# Designing a minibinder against a ribosomal protein/NADH dehydrogenase domain

An exposed strand edge poses a mixed chemical problem: a binder has to satisfy backbone hydrogen bonds, cover hydrophobic side chains and accommodate both acidic and basic neighbors. Here the edge lay beside a helix in a eukaryotic ribosomal protein/NADH dehydrogenase domain-containing protein, and the binder was 93 residues long.

Target sequence: MASKLALNAAVSELRFVLCQSSPSSAGTREFVSKSYEAIKKANPRLPVLIREAAGAEPSLFVRTAPQGVEKRLSLANLNAADVKKALESLAK

Starting design: GRRYASAASRLTPAEAAAFEARVRELAARLGLTVTARRDRYGDIYLSVRRGDRRLGAVALSSGLAVTDERIEWALELAEKGAEVEFFYSPEDQ

Computed backbone of the complex, before any changes:
Amino acid sequence: MASKLALNAAVSELRFVLCQSSPSSAGTREFVSKSYEAIKKANPRLPVLIREAAGAEPSLFVRTAPQGVEKRLSLANLNAADVKKALESLAK
Amino acid sequence: GRRYASAASRLTPAEAAAFEARVRELAARLGLTVTARRDRYGDIYLSVRRGDRRLGAVALSSGLAVTDERIEWALELAEKGAEVEFFYSPEDQ
């Protein structure tokens, strides 16, 4: 099992935003449903927030310490594997 | 994102009670119980528990009607320890 889900220590919060029904969020829904436990196991003290809103463009918001700067990554139309790759880009 | 941009859609006590009742009913089908709290902005947070063990949470921040399918999805994640919140609009996160 790769440890690429262990994220850079500077990451202080992850926030997934998605729509429960839209095709553009399908990969994000699948990834979150299947992978939440693995993400928390690899990062037990990292807040991982899940926000559902009808019509939402799927996104991953990443907050980094110490400045608390937040960056948004669009997840629109990514399949679950590509969503995983987006998350793994935050690994160190 | 504005967490409380939906001042026009703040939960009423009746809406919060309806959401809690629906979540509690669906949670019971999974052997789960919920413990409710309201924050100072009127959002409702339902801690999802199995016996004495707190797992995750399901929350609602606006007067949005949430379907059973969405609640069931959220409960499955909350059983795994997730905290899932339903919002009115993507611009409000």

All structures and binding outcomes were computed predictions, and none was checked by experiment.

At the start, binder strand 4 paired with the target strand from I50 to E52, while binder helix 2 lay against target L18, Q20 and the helix bearing V32, S33 and E37. Each mutant was built on the running best and compared with it.

## 1. K80R/E83A/S89Q

K80, in helix 2, hydrogen-bonded to the backbone of target S33 and rested against E37. E83, in strand 4, paired with target I50, and loop residue S89 grazed target A53. The K80R/E83A/S89Q variant showed reduced predicted binding. R80 and A83 kept only glancing contacts, and Q89 made no lasting one. The lost hydrogen bonds probably mattered, though no single substitution could be blamed.

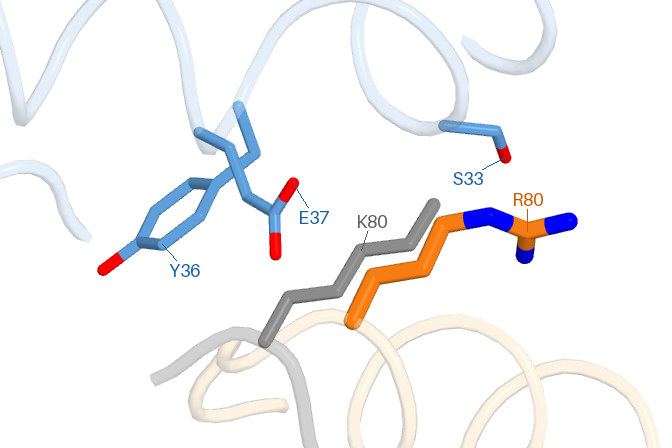
K80R beside target S33, Y36 and E37, with the old side chain gray, the new one orange and target residues blue. Throughout, dashed lines are the polar contacts of just the one model drawn; the text follows the consensus of the predictions, so the two can differ.

## 2. R70K

R70, in helix 2, lay against target Q20 and formed a salt bridge with E52. Status of R70K: predicted affinity improved over the running best. K70 kept these contacts and also packed against E52. Binder F87 gained contact with target E52 and A53, and the backbone of binder D92 bonded to target R51. Lysine's smaller charged group may have allowed a closer fit. R70K was carried forward.

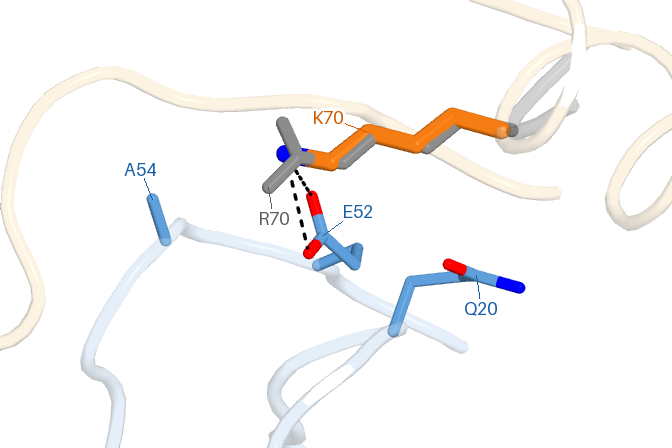
R70K with target Q20, E52 and A54.

## 3. D92E

D92, in the binder's C-terminal loop, hydrogen-bonded through its backbone to target R51. Modelled engagement of the target by the D92E variant waned. E92 held no consistent contact, and binder F87 came away from target E52. Since the charge was unchanged, the extra length may have unsettled the loop.

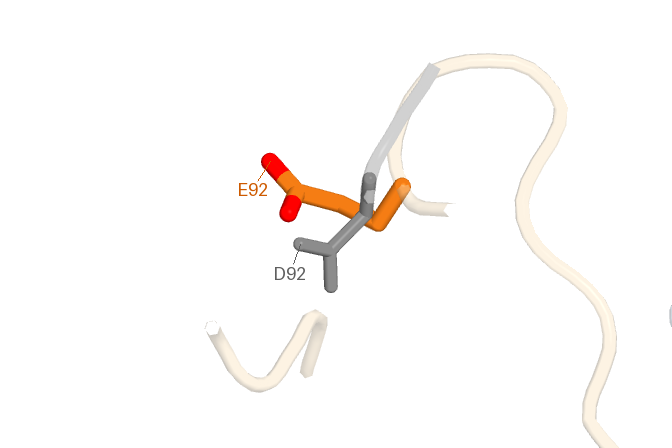
D92E, with no target residue near enough to draw.

## 4. E85I/F87R/Q93R

In strand 4, E85 paired with target I50 and E52 and salt-bridged R51, while F87 paired with E52 and covered target V17 and R51 through A53. Terminal Q93 bonded through its backbone to target R15 and R51 and touched V17 and F61. The E85I/F87R/Q93R variant showed greatly reduced predicted binding.

Strand pairing survived, but the R51 salt bridge did not. R87 sat near target R51 and R93 near target R15, suggesting repulsion that a new salt bridge from R93 to target E70 could not offset.

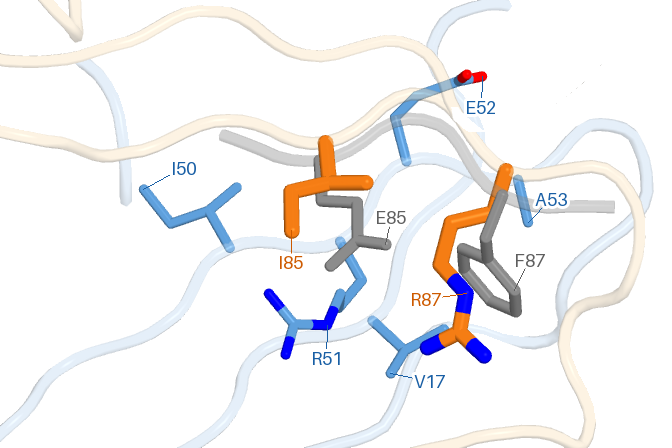
F87R and E85I with target V17, I50, R51, E52 and A53.

## 5. A82T

A82, in the loop between helix 2 and strand 4, nestled against target Y36. Status of A82T: predicted affinity diminished sharply versus the running best. No reliable bound arrangement emerged. Threonine's branched side chain may have been too bulky for this turn.

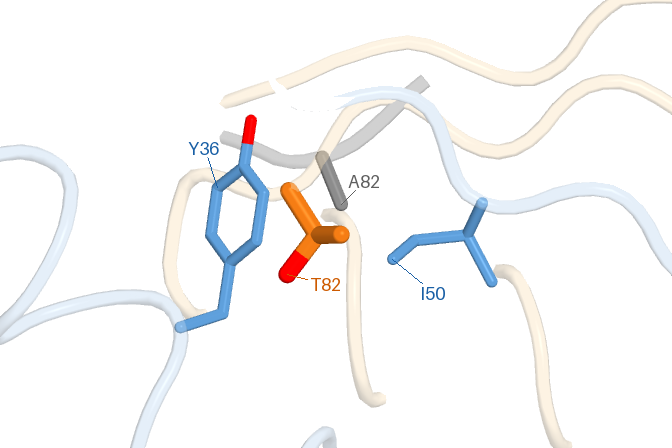
A82T with target Y36 and I50.

## 6. K70Q/G81N/D92S

K70 touched target Q20 and salt-bridged E52, while the backbones of loop residues G81 and D92 bonded to target Y36 and R51, respectively. Predicted engagement by the K70Q/G81N/D92S variant waned severely. The binder could not be placed with confidence. Removing the positive charge and replacing a flexible glycine were both plausible causes.

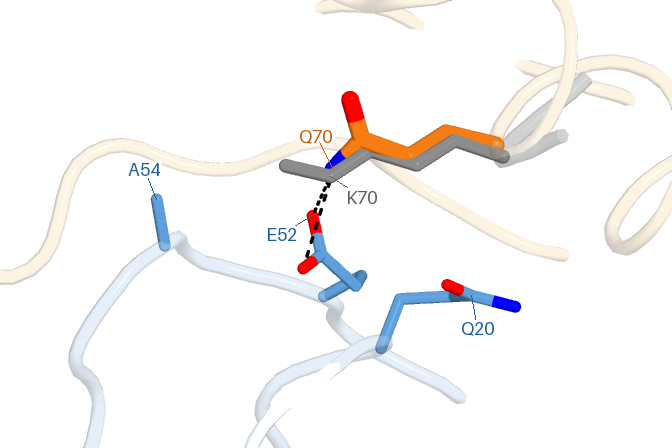
K70Q with target Q20, E52 and A54.

## 7. F87Y

F87 lay across target V17, R51, E52 and A53. The F87Y variant showed much weaker predicted binding. Y87 kept the backbone pairing but no longer packed against V17 or E52. Binder L77 gained contact with target Y36, whereas K70 lost its packing on target E52 and Q93 its bond to target R51. The added hydroxyl probably kept the ring from seating as before.

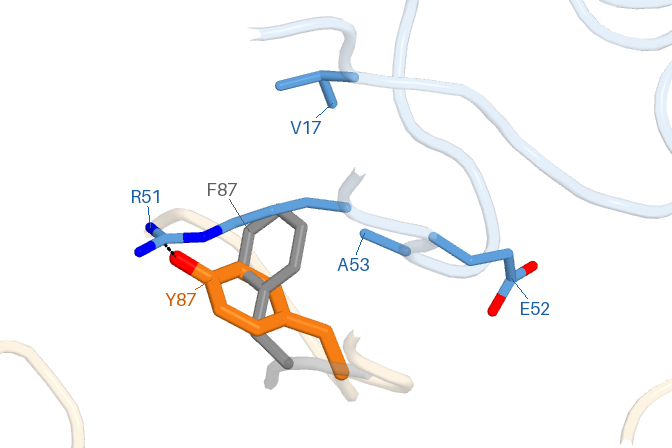
F87Y with target V17, R51, E52 and A53.

## 8. E69I/F86H/F87P

E69, in helix 2, only brushed target Q20. F86 and F87 both leaned on target E52, with F87 also bonding to its backbone. Status of E69I/F86H/F87P: expected affinity fell far below the running best. There was no credible complex. Proline lacks the amide hydrogen used in strand pairing, making F87P a likely but unproven cause.

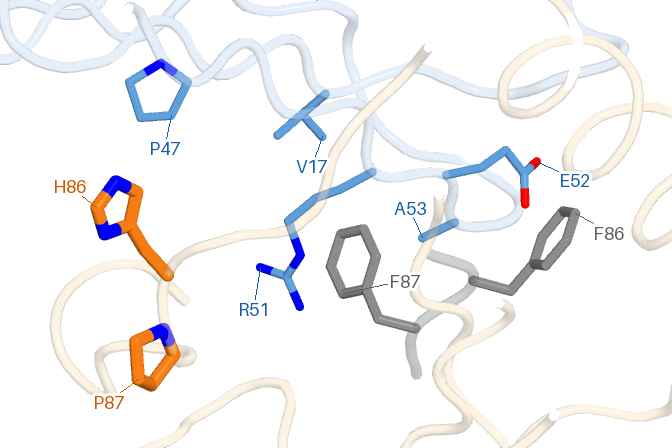
F87P and F86H laid onto the earlier design's pose, with target V17, R51, E52 and A53.

## 9. G81Y

G81, just past helix 2, hydrogen-bonded through its backbone to target Y36. Computed engagement by the G81Y variant dropped steeply, and its position on the target was uncertain. The turn may require backbone angles that favor glycine, or lack room for a ring.

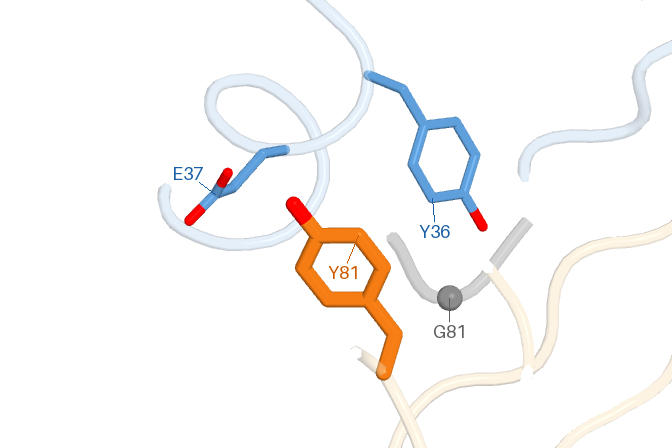
G81Y with target Y36 and E37.

## 10. K80S

K80 reached the backbone of target S33 and lay along E37. The K80S variant showed strongly reduced predicted binding. S80 merely skimmed target Y36 and E37, and binder D92 and Q93 lost their bonds to target R51. Serine was probably too short. Arginine had also missed the S33 bond in mutant 1, hinting that lysine's shape mattered beyond its charge.

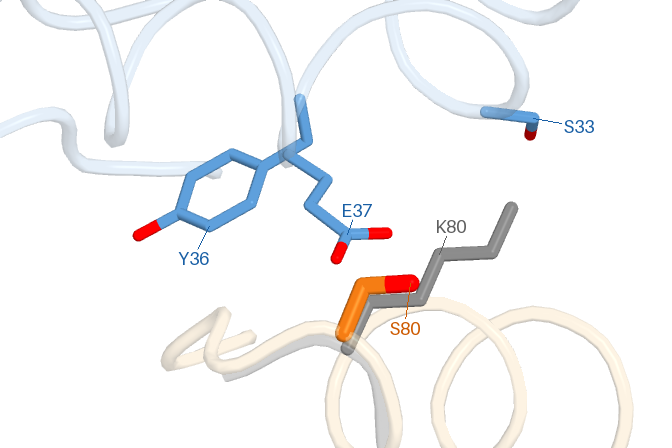
K80S with target S33, Y36 and E37.

## 11. E85D

E85 paired with target I50 and E52 and formed a salt bridge with R51. Status of E85D: predicted affinity diminished greatly versus the running best. D85 kept all these interactions and packed against R51, so its own contacts did not explain the result. Elsewhere, binder F87 lost packing on target E52, and D92 and Q93 lost their bonds to target R51. The shorter acid may have drawn that arginine away from the binder's tail.

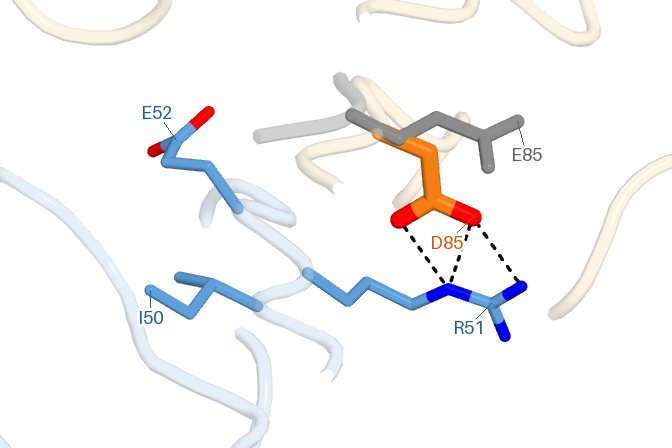
E85D with target I50, R51 and E52.

## 12. K70D/V84A/F87L

K70 salt-bridged target E52, V84 in strand 4 touched target I50, and F87 covered the patch around target V17 and R51. Modelled engagement by the K70D/V84A/F87L variant waned drastically, leaving no dependable pose. An acid facing E52 and smaller hydrophobic side chains could each have contributed.

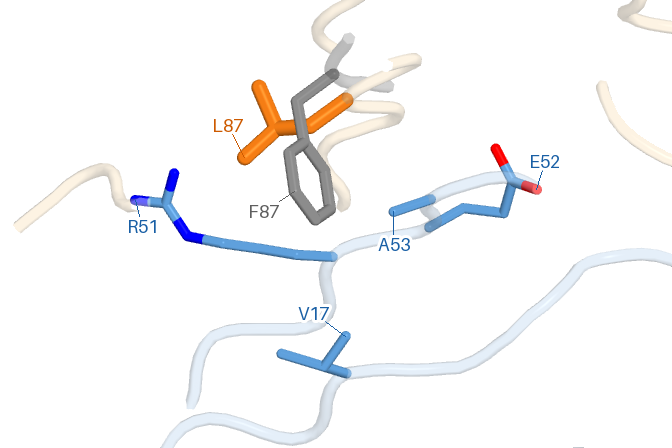
F87L with target V17, R51, E52 and A53.

## 13. W73L/A82E/F87L

W73, in helix 2, spanned target L18, Q20, I50 and E52. A82 touched target Y36, and F87 lay over the target strand. The W73L/A82E/F87L variant showed far poorer predicted binding, with no well-defined complex. Lost aromatic surface or a crowded turn might have been responsible, but the effects could not be separated.

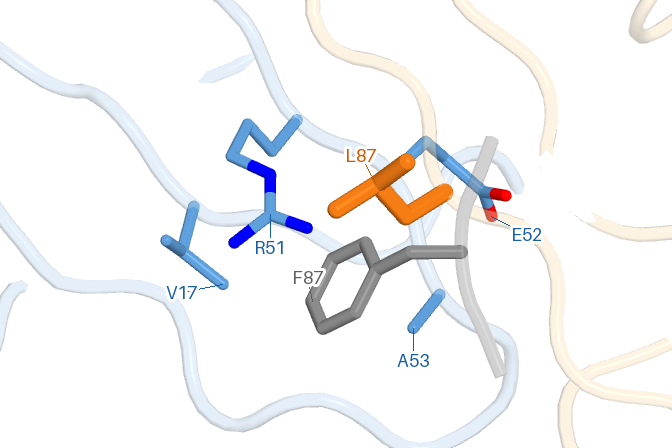
F87L laid onto the earlier design's pose, with target V17, R51, E52 and A53.

## 14. W73G/E83L/F86Y

W73 covered target L18 and I50, E83 paired with the I50 backbone, and F86 touched target E52. Status of W73G/E83L/F86Y: computed affinity diminished severely versus the running best. No trustworthy placement was found. Glycine would strip away the indole's packing and could loosen helix 2, although W73G was never tested alone.

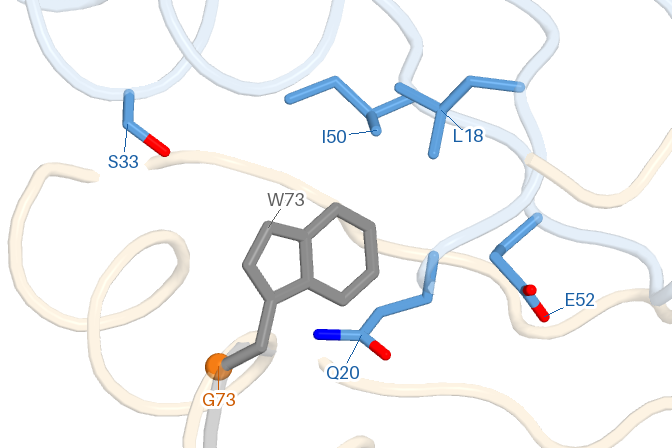
W73G laid onto the earlier design's pose, with target L18, Q20, S33, I50 and E52.

## 15. Q93E

Q93 rested on target V17 and F61, its backbone bonding to target R15 and R51. Predicted engagement by the Q93E variant fell sharply. E93 made no stable contact, and binder D92 lost its bond to R51. Despite the nearby arginines, an extra carboxylate may have been poorly suited to a hydrophobic patch near target E70.

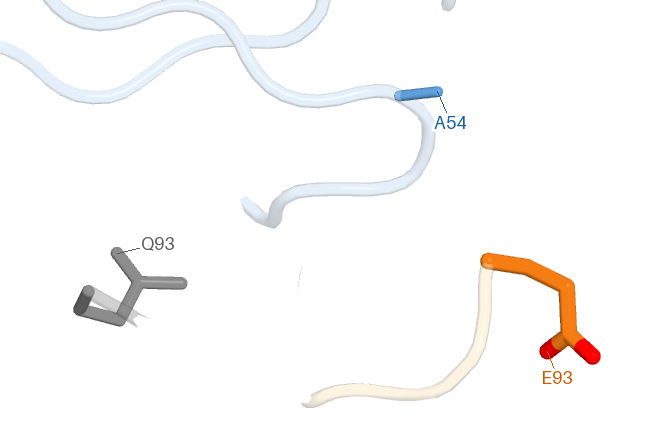
Q93E with target A54, the old binder laid onto the new pose.

## 16. K70E

K70 packed against target Q20 and E52, balancing the latter's charge. The K70E variant showed greatly reduced predicted binding. The new glutamate still touched Q20 but put negative charge beside E52, and binder D92 and Q93 lost their bonds to target R51. Trading attraction for repulsion was the likely cause.

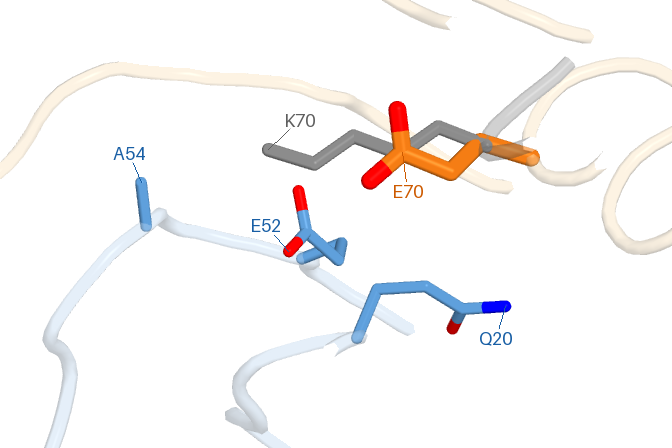
K70E with target Q20, E52 and A54.

## 17. L77M/V84T/P90Y

L77, in helix 2, touched target V32 and I50. V84 also touched I50, and P90, in the C-terminal loop, met target A56. Status of L77M/V84T/P90Y: predicted affinity improved over the running best.

M77 kept leucine's contacts and added target S33 and Y36, while T84 stayed on I50. Y90 hydrogen-bonded to target R15 and packed against V17, R51 and F61. Binder D92 also reached F61, though close to the like charge of target E70. Binder W73 and F87 lost packing on target E52, and E85 lost its salt bridge. Broader coverage by the flexible methionine and the tyrosine ring plausibly outweighed these costs, but no substitution was isolated. All three were carried forward.

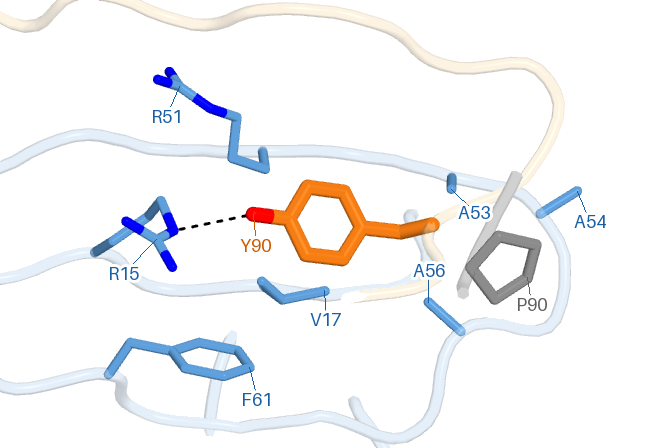
P90Y with target R15, V17, R51, A56 and F61.

## The resulting design

The overall best carried R70K/L77M/V84T/P90Y. Its interface was modelled with confidence, and its predicted binding was far better than that of the starting design.

Final sequence: GRRYASAASRLTPAEAAAFEARVRELAARLGLTVTARRDRYGDIYLSVRRGDRRLGAVALSSGLAVTDEKIEWALEMAEKGAETEFFYSYEDQ

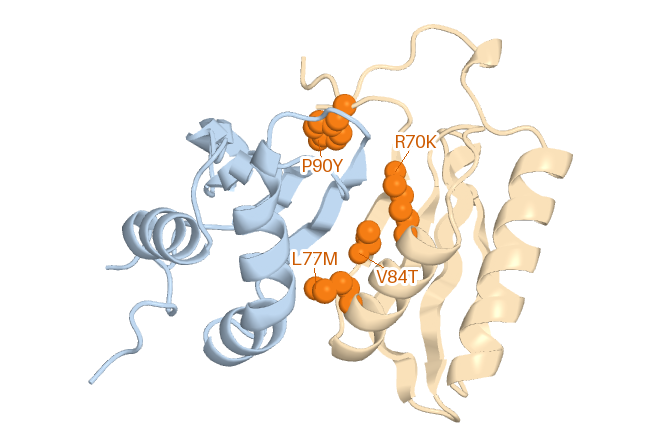
The whole final complex, with the target pale blue, the binder pale orange and side chains that differ from the start as orange spheres.

## What this target wants

The predictions favored a binder strand pairing with target I50 and E52 through positions 83, 85 and 87, with glutamate preferred to aspartate at 85 and phenylalanine to tyrosine at 87. On helix 2, they favored lysine at 70 opposite target E52, tryptophan at 73 over target L18 and I50, and lysine at 80 reaching target S33. The turn beside target Y36 fared best with small residues, glycine at 81 and alanine at 82. Methionine at 77, threonine at 84 and a tyrosine at 90 covering target V17 and F61 were favored as a set.

The predictions argued against an acid at binder position 70, serine at 80, added bulk at 81 or 82, and glutamate at 92 or 93. Less directly, the combined mutants argued against shrinking the binder's aromatic residues, putting proline in its pairing strand, or placing positive charge beside target R15 and R51.